Design review of a nanobody against a P-II family nitrogen regulator

Target, a P-II family nitrogen regulator from a Gammaproteobacteria bacterium: MTIKRITAIVPVDMLETLERDLRRCGVPGVTVEPVQGYGKHPNYFRRDLMQNNARVILYAAAQRVDAIVAALVAGARAAGADAGILSVESIERLVSLADGRDVDASSLEQTE

Starting nanobody: EVQLVESGGGLVQAGGSLRLSCVASGINADLEVVAWYRQPPGNERDWVATILGESAVEADSVKGRFTVSRDNAKNTLYLQMNSLEPEDTATYYCWDQSRNIWGQGTLVTVSS

The predicted pose of the binder on its target:
């Protein structure tokens, strides 16, 4: 079963919404990195026009990716967002450091 | 336990319409993030649409023809399919993304 990496770059004020929506999609965990960039909504309070963004990284089974992306788009639109991008990348291998085994796509699901 | 049951499939002529239902039953069966997928004969499941709350996103191939809606009082998700084409022939599944639960599917056949 193929695993994909999803990377979203959103304004920092959208991070809480994104994290909530990802939990609702059954995504059990994400990695968040503060980043800076410029684009559609430059920070005019800075000379370099850089805006504070968050880079959010998660892994998911390939067959779930379209549904996760759609859920994030739906959530962003409901929140009135008009900035942010998301990319999907194939990965060759994902390994758990805890047991040294390749991660099974089914283990990327949130369970009750 | 939560179960999802799709209904409303059948045979329809090209250009026609069908409304599919996905009913959730069981203890705490509230729907949060739900996707529709379809599996054409001999092919893998393809994503069709996702709804998060009241916000929905549809695949480009069905945008403008399919609409997702929900009735929270009945724990039911709907897929309204208009302007059906033979290429829409598939078994349609609803998927509760939060719980990773699939329905059993309902067959839609679109004839020329």
């Amino acid at each position: 079963m193929t695993i994909k990496r999803i990377t979203a770059i959103v304004p920092v004020d959208m991070l809480e919404t994104l994290e909530r929506d990802l939990r609702r999609c059954g995504v059990p965990g994400v990695t968040v990195e503060p980043v800076q960039g410029y684009g559609k909504h430059p920070n005019y309070f800075r000379r370099d026009l850089m805006q504070n963004n968050a880079r959010v990284i998660l892994y998911a089974a390939a067959q779930r990716v379209d549904a996760i992306v759609a859920a994030l788009v739906a959530g962003a639109r409901a929140a009135g967002a008009d900035a942010g991008i998301l990319s999907v990348e194939s990965i060759e291998r994902l390994v758990s450091l805890a047991d040294g085994r390749d991660v099974d796509a089914s283990s990327l699901e949130q369970t009750e | 336990e939560v179960q999802l049951v799709e209904s409303g499939g059948g045979l329809v002529q090209a250009g026609g319409s069908l409304r599919l239902s996905c009913v959730a039953s069981g203890i705490n069966a509230d729907l949060e993030v739900v996707a529709w997928y379809r599996q054409p004969p001999g092919n893998e499941r393809d994503w069709v649409a996702t709804i998060l709350g009241e916000s929905a996103v549809e695949a480009d191939s069905v945008k403008g023809r399919f609409t997702v809606s929900r009735d929270n009082a009945k724990n039911t998700l709907y897929l309204q399919m208009n302007s059906l084409e033979p290429e829409d022939t598939a078994t349609y599944y609803c998927w509760d993304q939060s719980r990773n639960i699939w329905g059993q599917g309902t067959l839609v056949t679109v004839s020329s």

The site lay mainly on two helical stretches of the target, one carrying Asp21, Arg24 and Cys25, the other an alanine-rich surface from Gln63 to Ala78. Binder Glu32, Val33 and Ser98 met target Arg24, while binder Tyr37, Trp47, Trp95, Gln97 and CDR2 covered the alanine-rich helix. Numbering is sequential along each chain, not by an antibody scheme, and all mutations are in the binder. All structures and binding changes were computed by a model rather than measured.

Relative to the starting sequence, p.Ser98Ile greatly weakened the predicted association. In CDR3, Ser98 had hydrogen bonded to the backbone of target Arg24 through both its main chain and its side chain. The mutant could not be placed reliably, perhaps because a beta-branched side chain crowded that close approach.

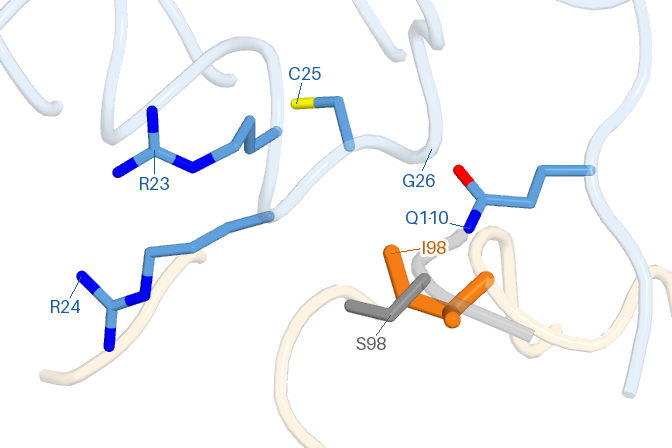
Binder p.Ser98Ile near target Arg24 and Cys25, with the old side chain gray, the new one orange and target residues blue. Here and below, any dashes link polar atoms that lie close in one sampled model; only those that persist from model to model count as bonds in the text.

In this model, p.Gly53Asp with p.Ser98Lys appeared to leave the nanobody better at binding. Where CDR2 Gly53 had made no lasting contact, aspartate formed a salt bridge with target Arg24, while Lys98 rested against that arginine in place of serine's hydrogen bonds. Charge pairing plausibly helped, although neither mutation was tested alone. This mutant became the parent sequence.

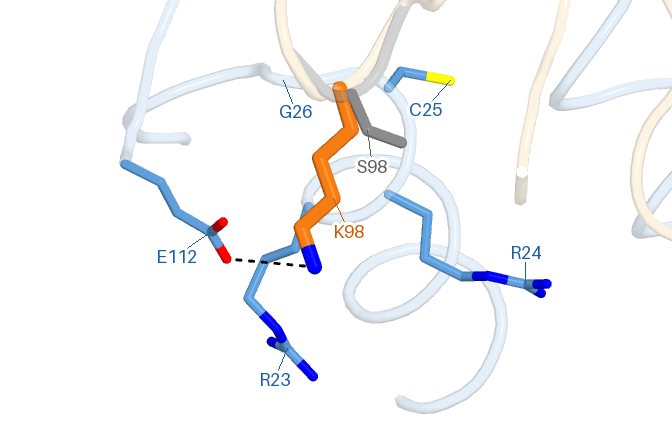
Binder p.Ser98Lys near target Arg23, Arg24 and Glu112.

For p.Leu52Phe with p.Lys98Ser, the model expected binding to fall. CDR2 Phe52 kept leucine's contacts with target Asp21, Ala71 and Gly75 and added Arg24, whose backbone bonded to binder Ser98. However, binder Ser55 lost its hydrogen bond and Val57 left target Val73, suggesting that the ring displaced the loop.

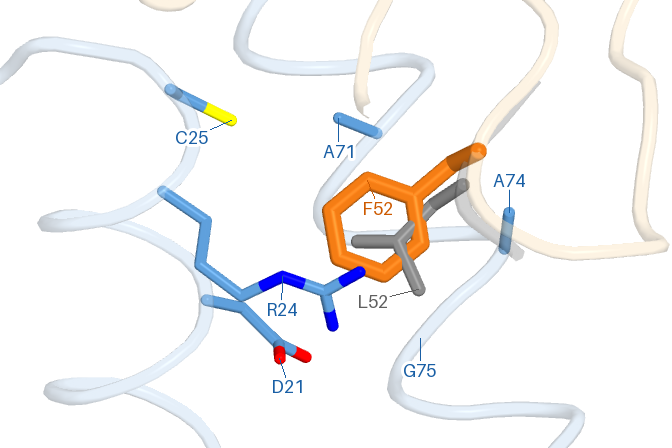
Binder p.Leu52Phe near target Asp21, Arg24, Ala71 and Gly75.

The p.Ser55Asn mutant had a predicted affinity similar to that of the parent sequence. This CDR2 residue stayed against target Ala74 but no longer bonded to its backbone, so that hydrogen bond seemed dispensable by itself.

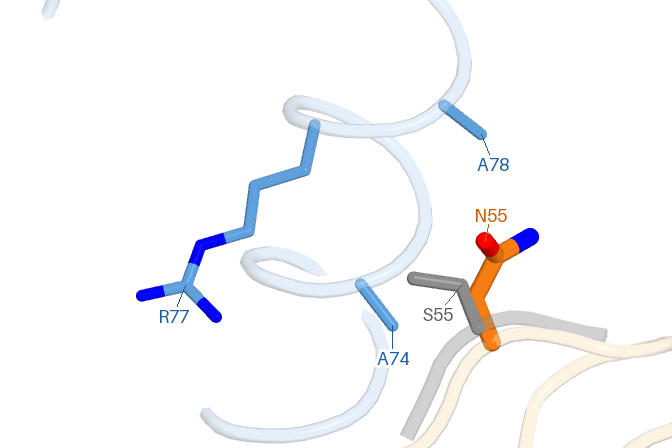
Binder p.Ser55Asn near target Ala74, Arg77 and Ala78.

With p.Asp53Gly and p.Ala56Tyr, the modelled affinity fell. Glycine removed the salt bridge to target Arg24, while CDR2 Tyr56, replacing an alanine at the fringe of the site, made a main-chain hydrogen bond to target Arg77. The lost charge pair was a likely cause, but a cost from tyrosine could not be excluded.

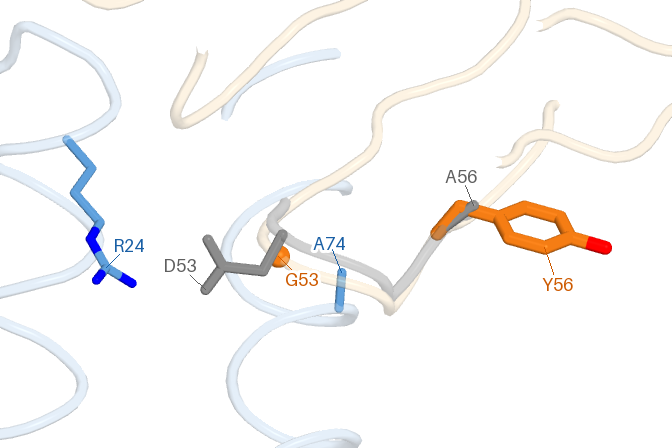
Binder p.Ala56Tyr and p.Asp53Gly with target Arg24 and Ala74.

The sequence containing p.Leu52Thr and p.Asn100His was predicted to bind far more loosely. Leu52 had spanned both target helices, and CDR3 Asn100 had hydrogen bonded to target Glu109. A shorter, polar threonine might fill leucine's space poorly, but no dependable complex emerged, and the two effects could not be separated.

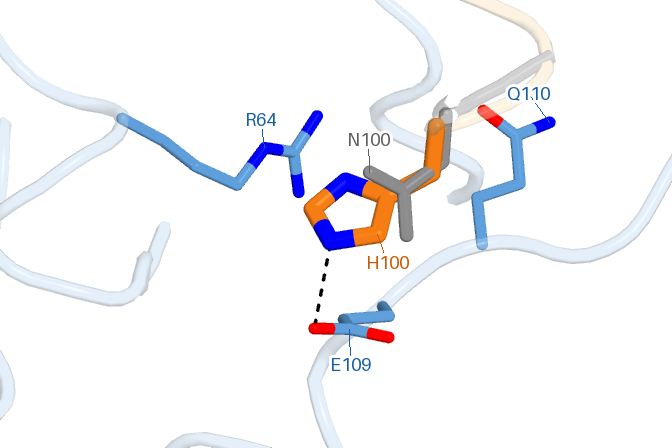
Binder p.Asn100His near target Arg64, Glu109 and Gln110.

Relative to the parent sequence, p.Thr50Ala weakened the computed association. CDR2 Thr50 had sat against target Ala70 and Ala71, which alanine only grazed. Because these target side chains are so short, the binder probably had to supply the volume to reach them.

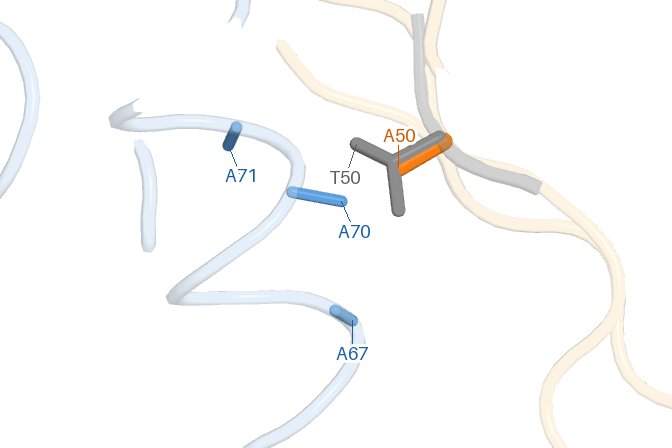
Binder p.Thr50Ala near target Ala67, Ala70 and Ala71.

In the model, p.Asn100Gln left the nanobody no better or worse at binding. The longer amide still touched target Glu109 but gave up the hydrogen bond, suggesting that exact polar geometry mattered little here.

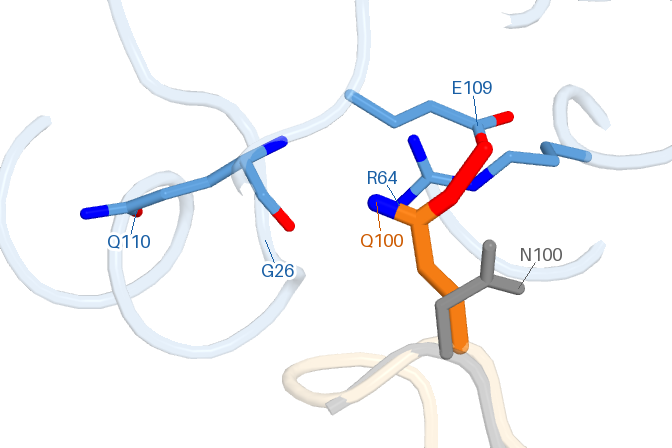
Binder p.Asn100Gln near target Arg64, Glu109 and Gln110.

For p.Gln97Met, the model expected binding to rise. In CDR3, methionine kept glutamine's contacts with target Cys25 and Ala67 and also reached Ile68. Binder Val33 now met target Cys25, and binder Thr50 hydrogen bonded to the backbone of target Ala67. A flexible, nonpolar chain probably suited this hydrophobic patch better than an amide, which is costly to remove from water. The mutation was carried forward into the parent sequence.

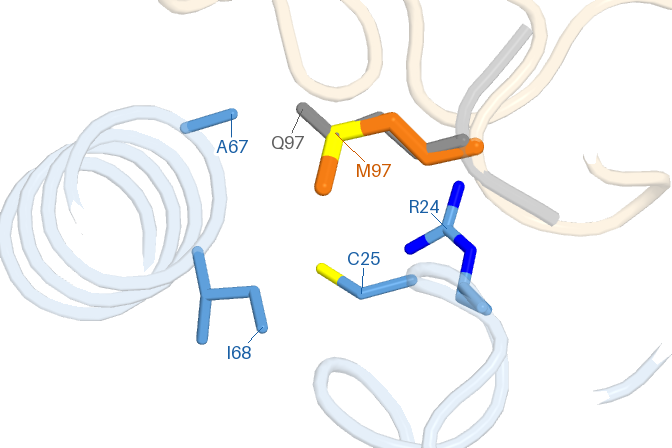
Binder p.Gln97Met near target Cys25, Ala67 and Ile68.

With p.Thr50Trp, predicted affinity fell sharply. Tryptophan reached target Cys25 and kept Ala71, but lost Ala70 and the bond to Ala67. Binder Leu52 also left target Gly75, and binder Ser55 left target Ala74, as though the bulky indole had wedged CDR2 off the helix.

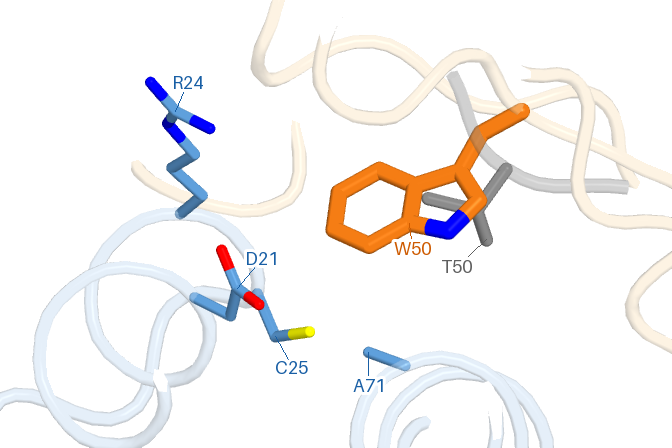
Binder p.Thr50Trp near target Cys25 and Ala71, with the old binder superimposed on the new pose.

The mutant combining p.Glu54Asp and p.Ser55Asn was similar to the parent sequence in computed affinity. Neither acid at CDR2 position 54 engaged the target steadily, and Asn55 again touched target Ala74 without the hydrogen bond.

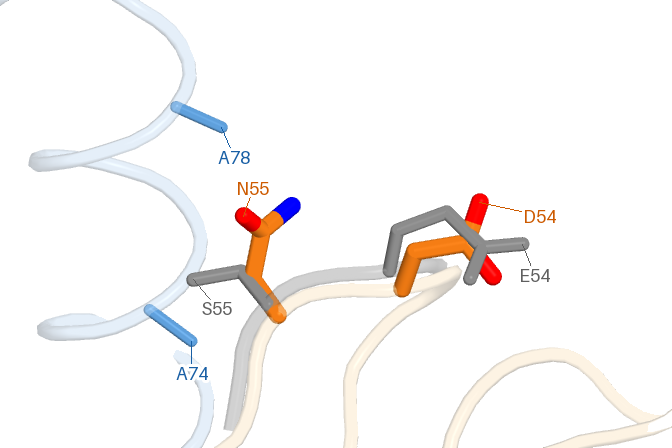
Binder p.Ser55Asn and p.Glu54Asp with target Ala74 and Ala78.

The sequence containing p.Ser55Asn alone, now alongside Met97, was predicted to bind about as tightly as its parent. Losing the bond to target Ala74 was tolerated in this background too, perhaps because surface contact remained.

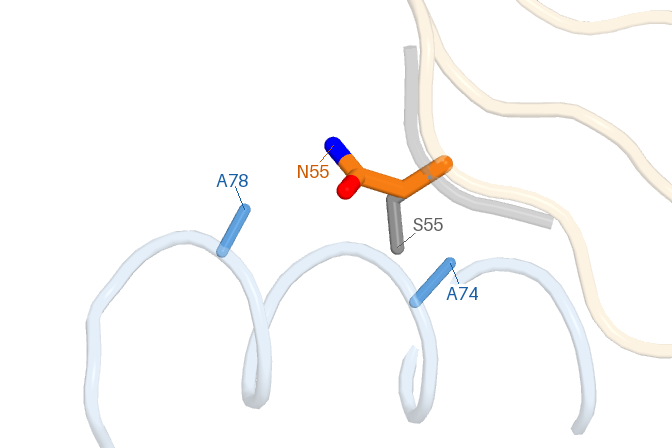
Binder p.Ser55Asn near target Ala74 and Ala78.

Relative to the parent sequence, p.Val33Ala did not appreciably alter the modelled association. The smaller CDR1 residue kept target Cys25 but lost Arg24, and binder Leu52 drew away from target Ala71 and Gly75. The contacts did not explain why these losses cost so little.

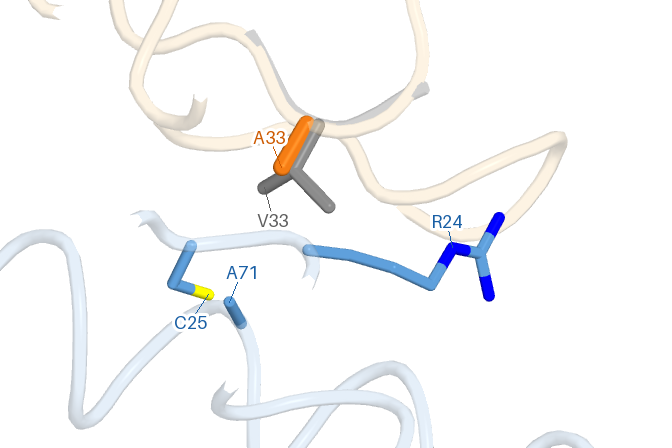
Binder p.Val33Ala near target Arg24, Cys25 and Ala71.

In this model, p.Glu54Asp alone appeared neither to help nor to harm binding. It preserved the charge and shortened a side chain that had no stable target partner before or after.

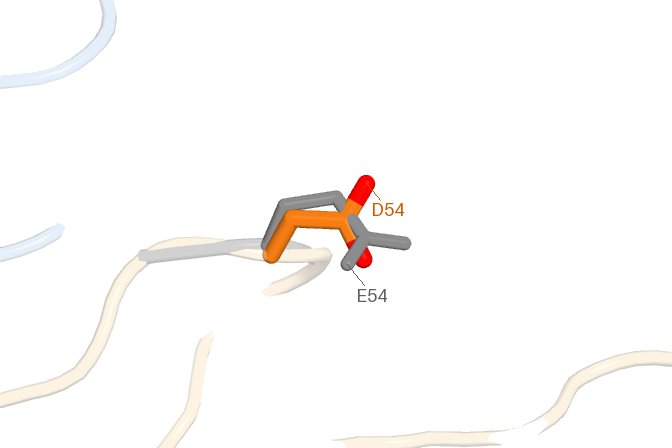
Binder p.Glu54Asp, with no target residue near enough to draw.

For p.Asp30Arg with p.Glu54Asp, the model expected binding to hold. Both positions remained without persistent target contacts, which probably explained why a charge reversal in CDR1 was tolerated. Binder Val33 lost touch with target Cys25 at no evident cost.

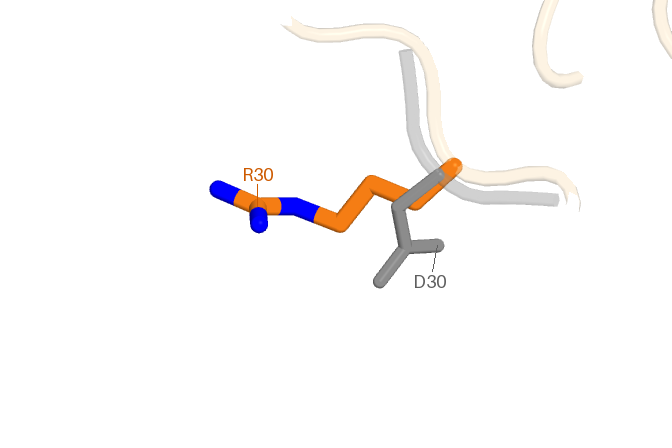
Binder p.Asp30Arg, with no target residue within drawing range.

The p.Glu58Tyr mutant roughly matched the parent sequence in predicted affinity. Neither the acid nor the aromatic ring at this CDR2 position settled against the target, so the added bulk apparently had nothing to cover.

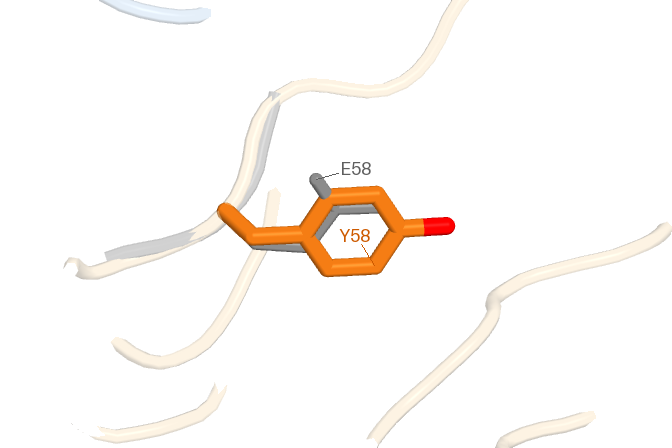
Binder p.Glu58Tyr, with no target residue close enough to show.

With p.Lys98Arg, computed affinity stayed about where it was. Like lysine in the current parent, arginine lay against target Arg24 and shared a main-chain hydrogen bond with it. It added a salt bridge to target Glu112, while binder Val33 lost target Cys25. A charge pair at the presumably mobile end of the target chain may have been worth little.

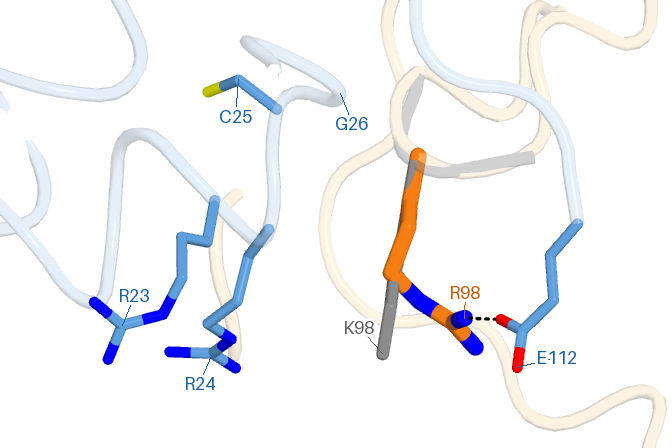
Binder p.Lys98Arg near target Arg24 and Glu112.

The sequence containing p.Ser55His and p.Lys98Ser was modelled as binding with essentially unchanged tightness. His55 touched target Ala74 and Ala78 without serine's hydrogen bond, and binder Val33 lost target Cys25. Ser98 kept the main-chain bond to target Arg24 and replaced lysine's packing with a side-chain bond to the same backbone. Unless histidine compensated, lysine seemed unnecessary here.

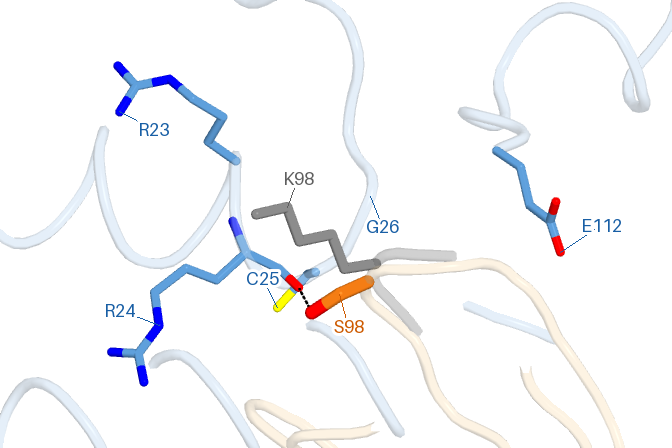
Binder p.Lys98Ser near target Arg24, Cys25 and Glu112.

Relative to the parent sequence, p.Leu52Trp with p.Arg99Asn greatly weakened the predicted association. Trp52 added target Cys25 and Ala74 to leucine's contacts, but binder Thr50 and Ser55 lost their hydrogen bonds to the helix, and binder Val33 lost target Cys25. CDR3 Arg99 had only brushed target Gln110 and Thr111, and asparagine brushed just the latter. Crowding by tryptophan was thus the likelier cause, though it was not isolated.

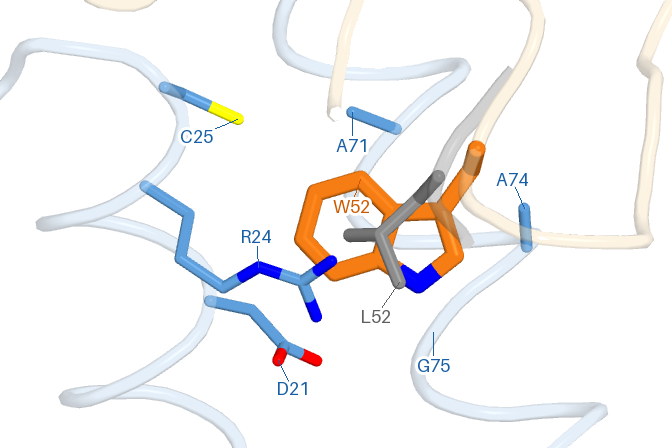
Binder p.Leu52Trp near target Asp21, Cys25, Ala71 and Ala74.

The best design carried p.Gly53Asp, p.Gln97Met and p.Ser98Lys. It had a confidently modelled interface and was predicted to bind far better than the starting nanobody.

Final nanobody: EVQLVESGGGLVQAGGSLRLSCVASGINADLEVVAWYRQPPGNERDWVATILDESAVEADSVKGRFTVSRDNAKNTLYLQMNSLEPEDTATYYCWDMKRNIWGQGTLVTVSS

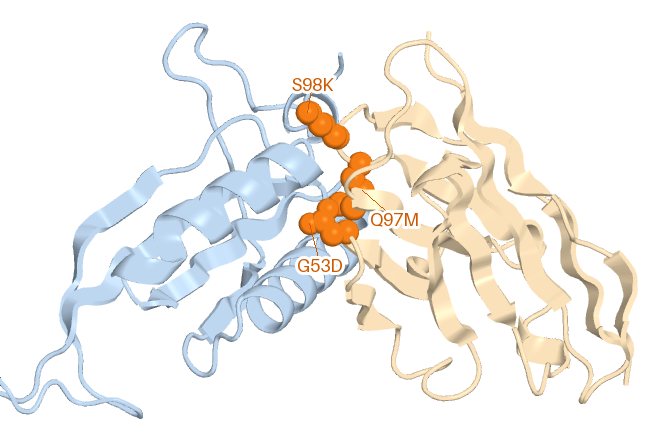
The final complex, with the target pale blue, the binder pale orange and side chains that differ from the start as orange spheres.

Overall, the predictions favored a binder that placed acids around target Arg24 and moderately sized side chains against the helices. Binder Glu32 and Asp53 supplied the salt bridges, although the benefit of Asp53 was inferred only from double mutants. The clearest single gain was nonpolar Met97 against target Cys25, Ala67 and Ile68. Binder position 50 favored threonine over both alanine and tryptophan, and every mutant replacing Leu52 fared worse, though each carried a second mutation. Position 98 accepted serine, lysine or arginine beside the backbone of target Arg24. Binder Tyr37, Trp47, Val57 and Trp95 completed the cover of the alanine-rich helix but, like Glu32, were never varied.

The substitutions tried at binder positions 30, 33, 54, 55 and 58, and glutamine at 100, made little predicted difference. The predictions argued against isoleucine at 98, against shrinking position 50, and against large aromatics at 50 and probably 52, where new contacts came at the expense of the neighboring fit.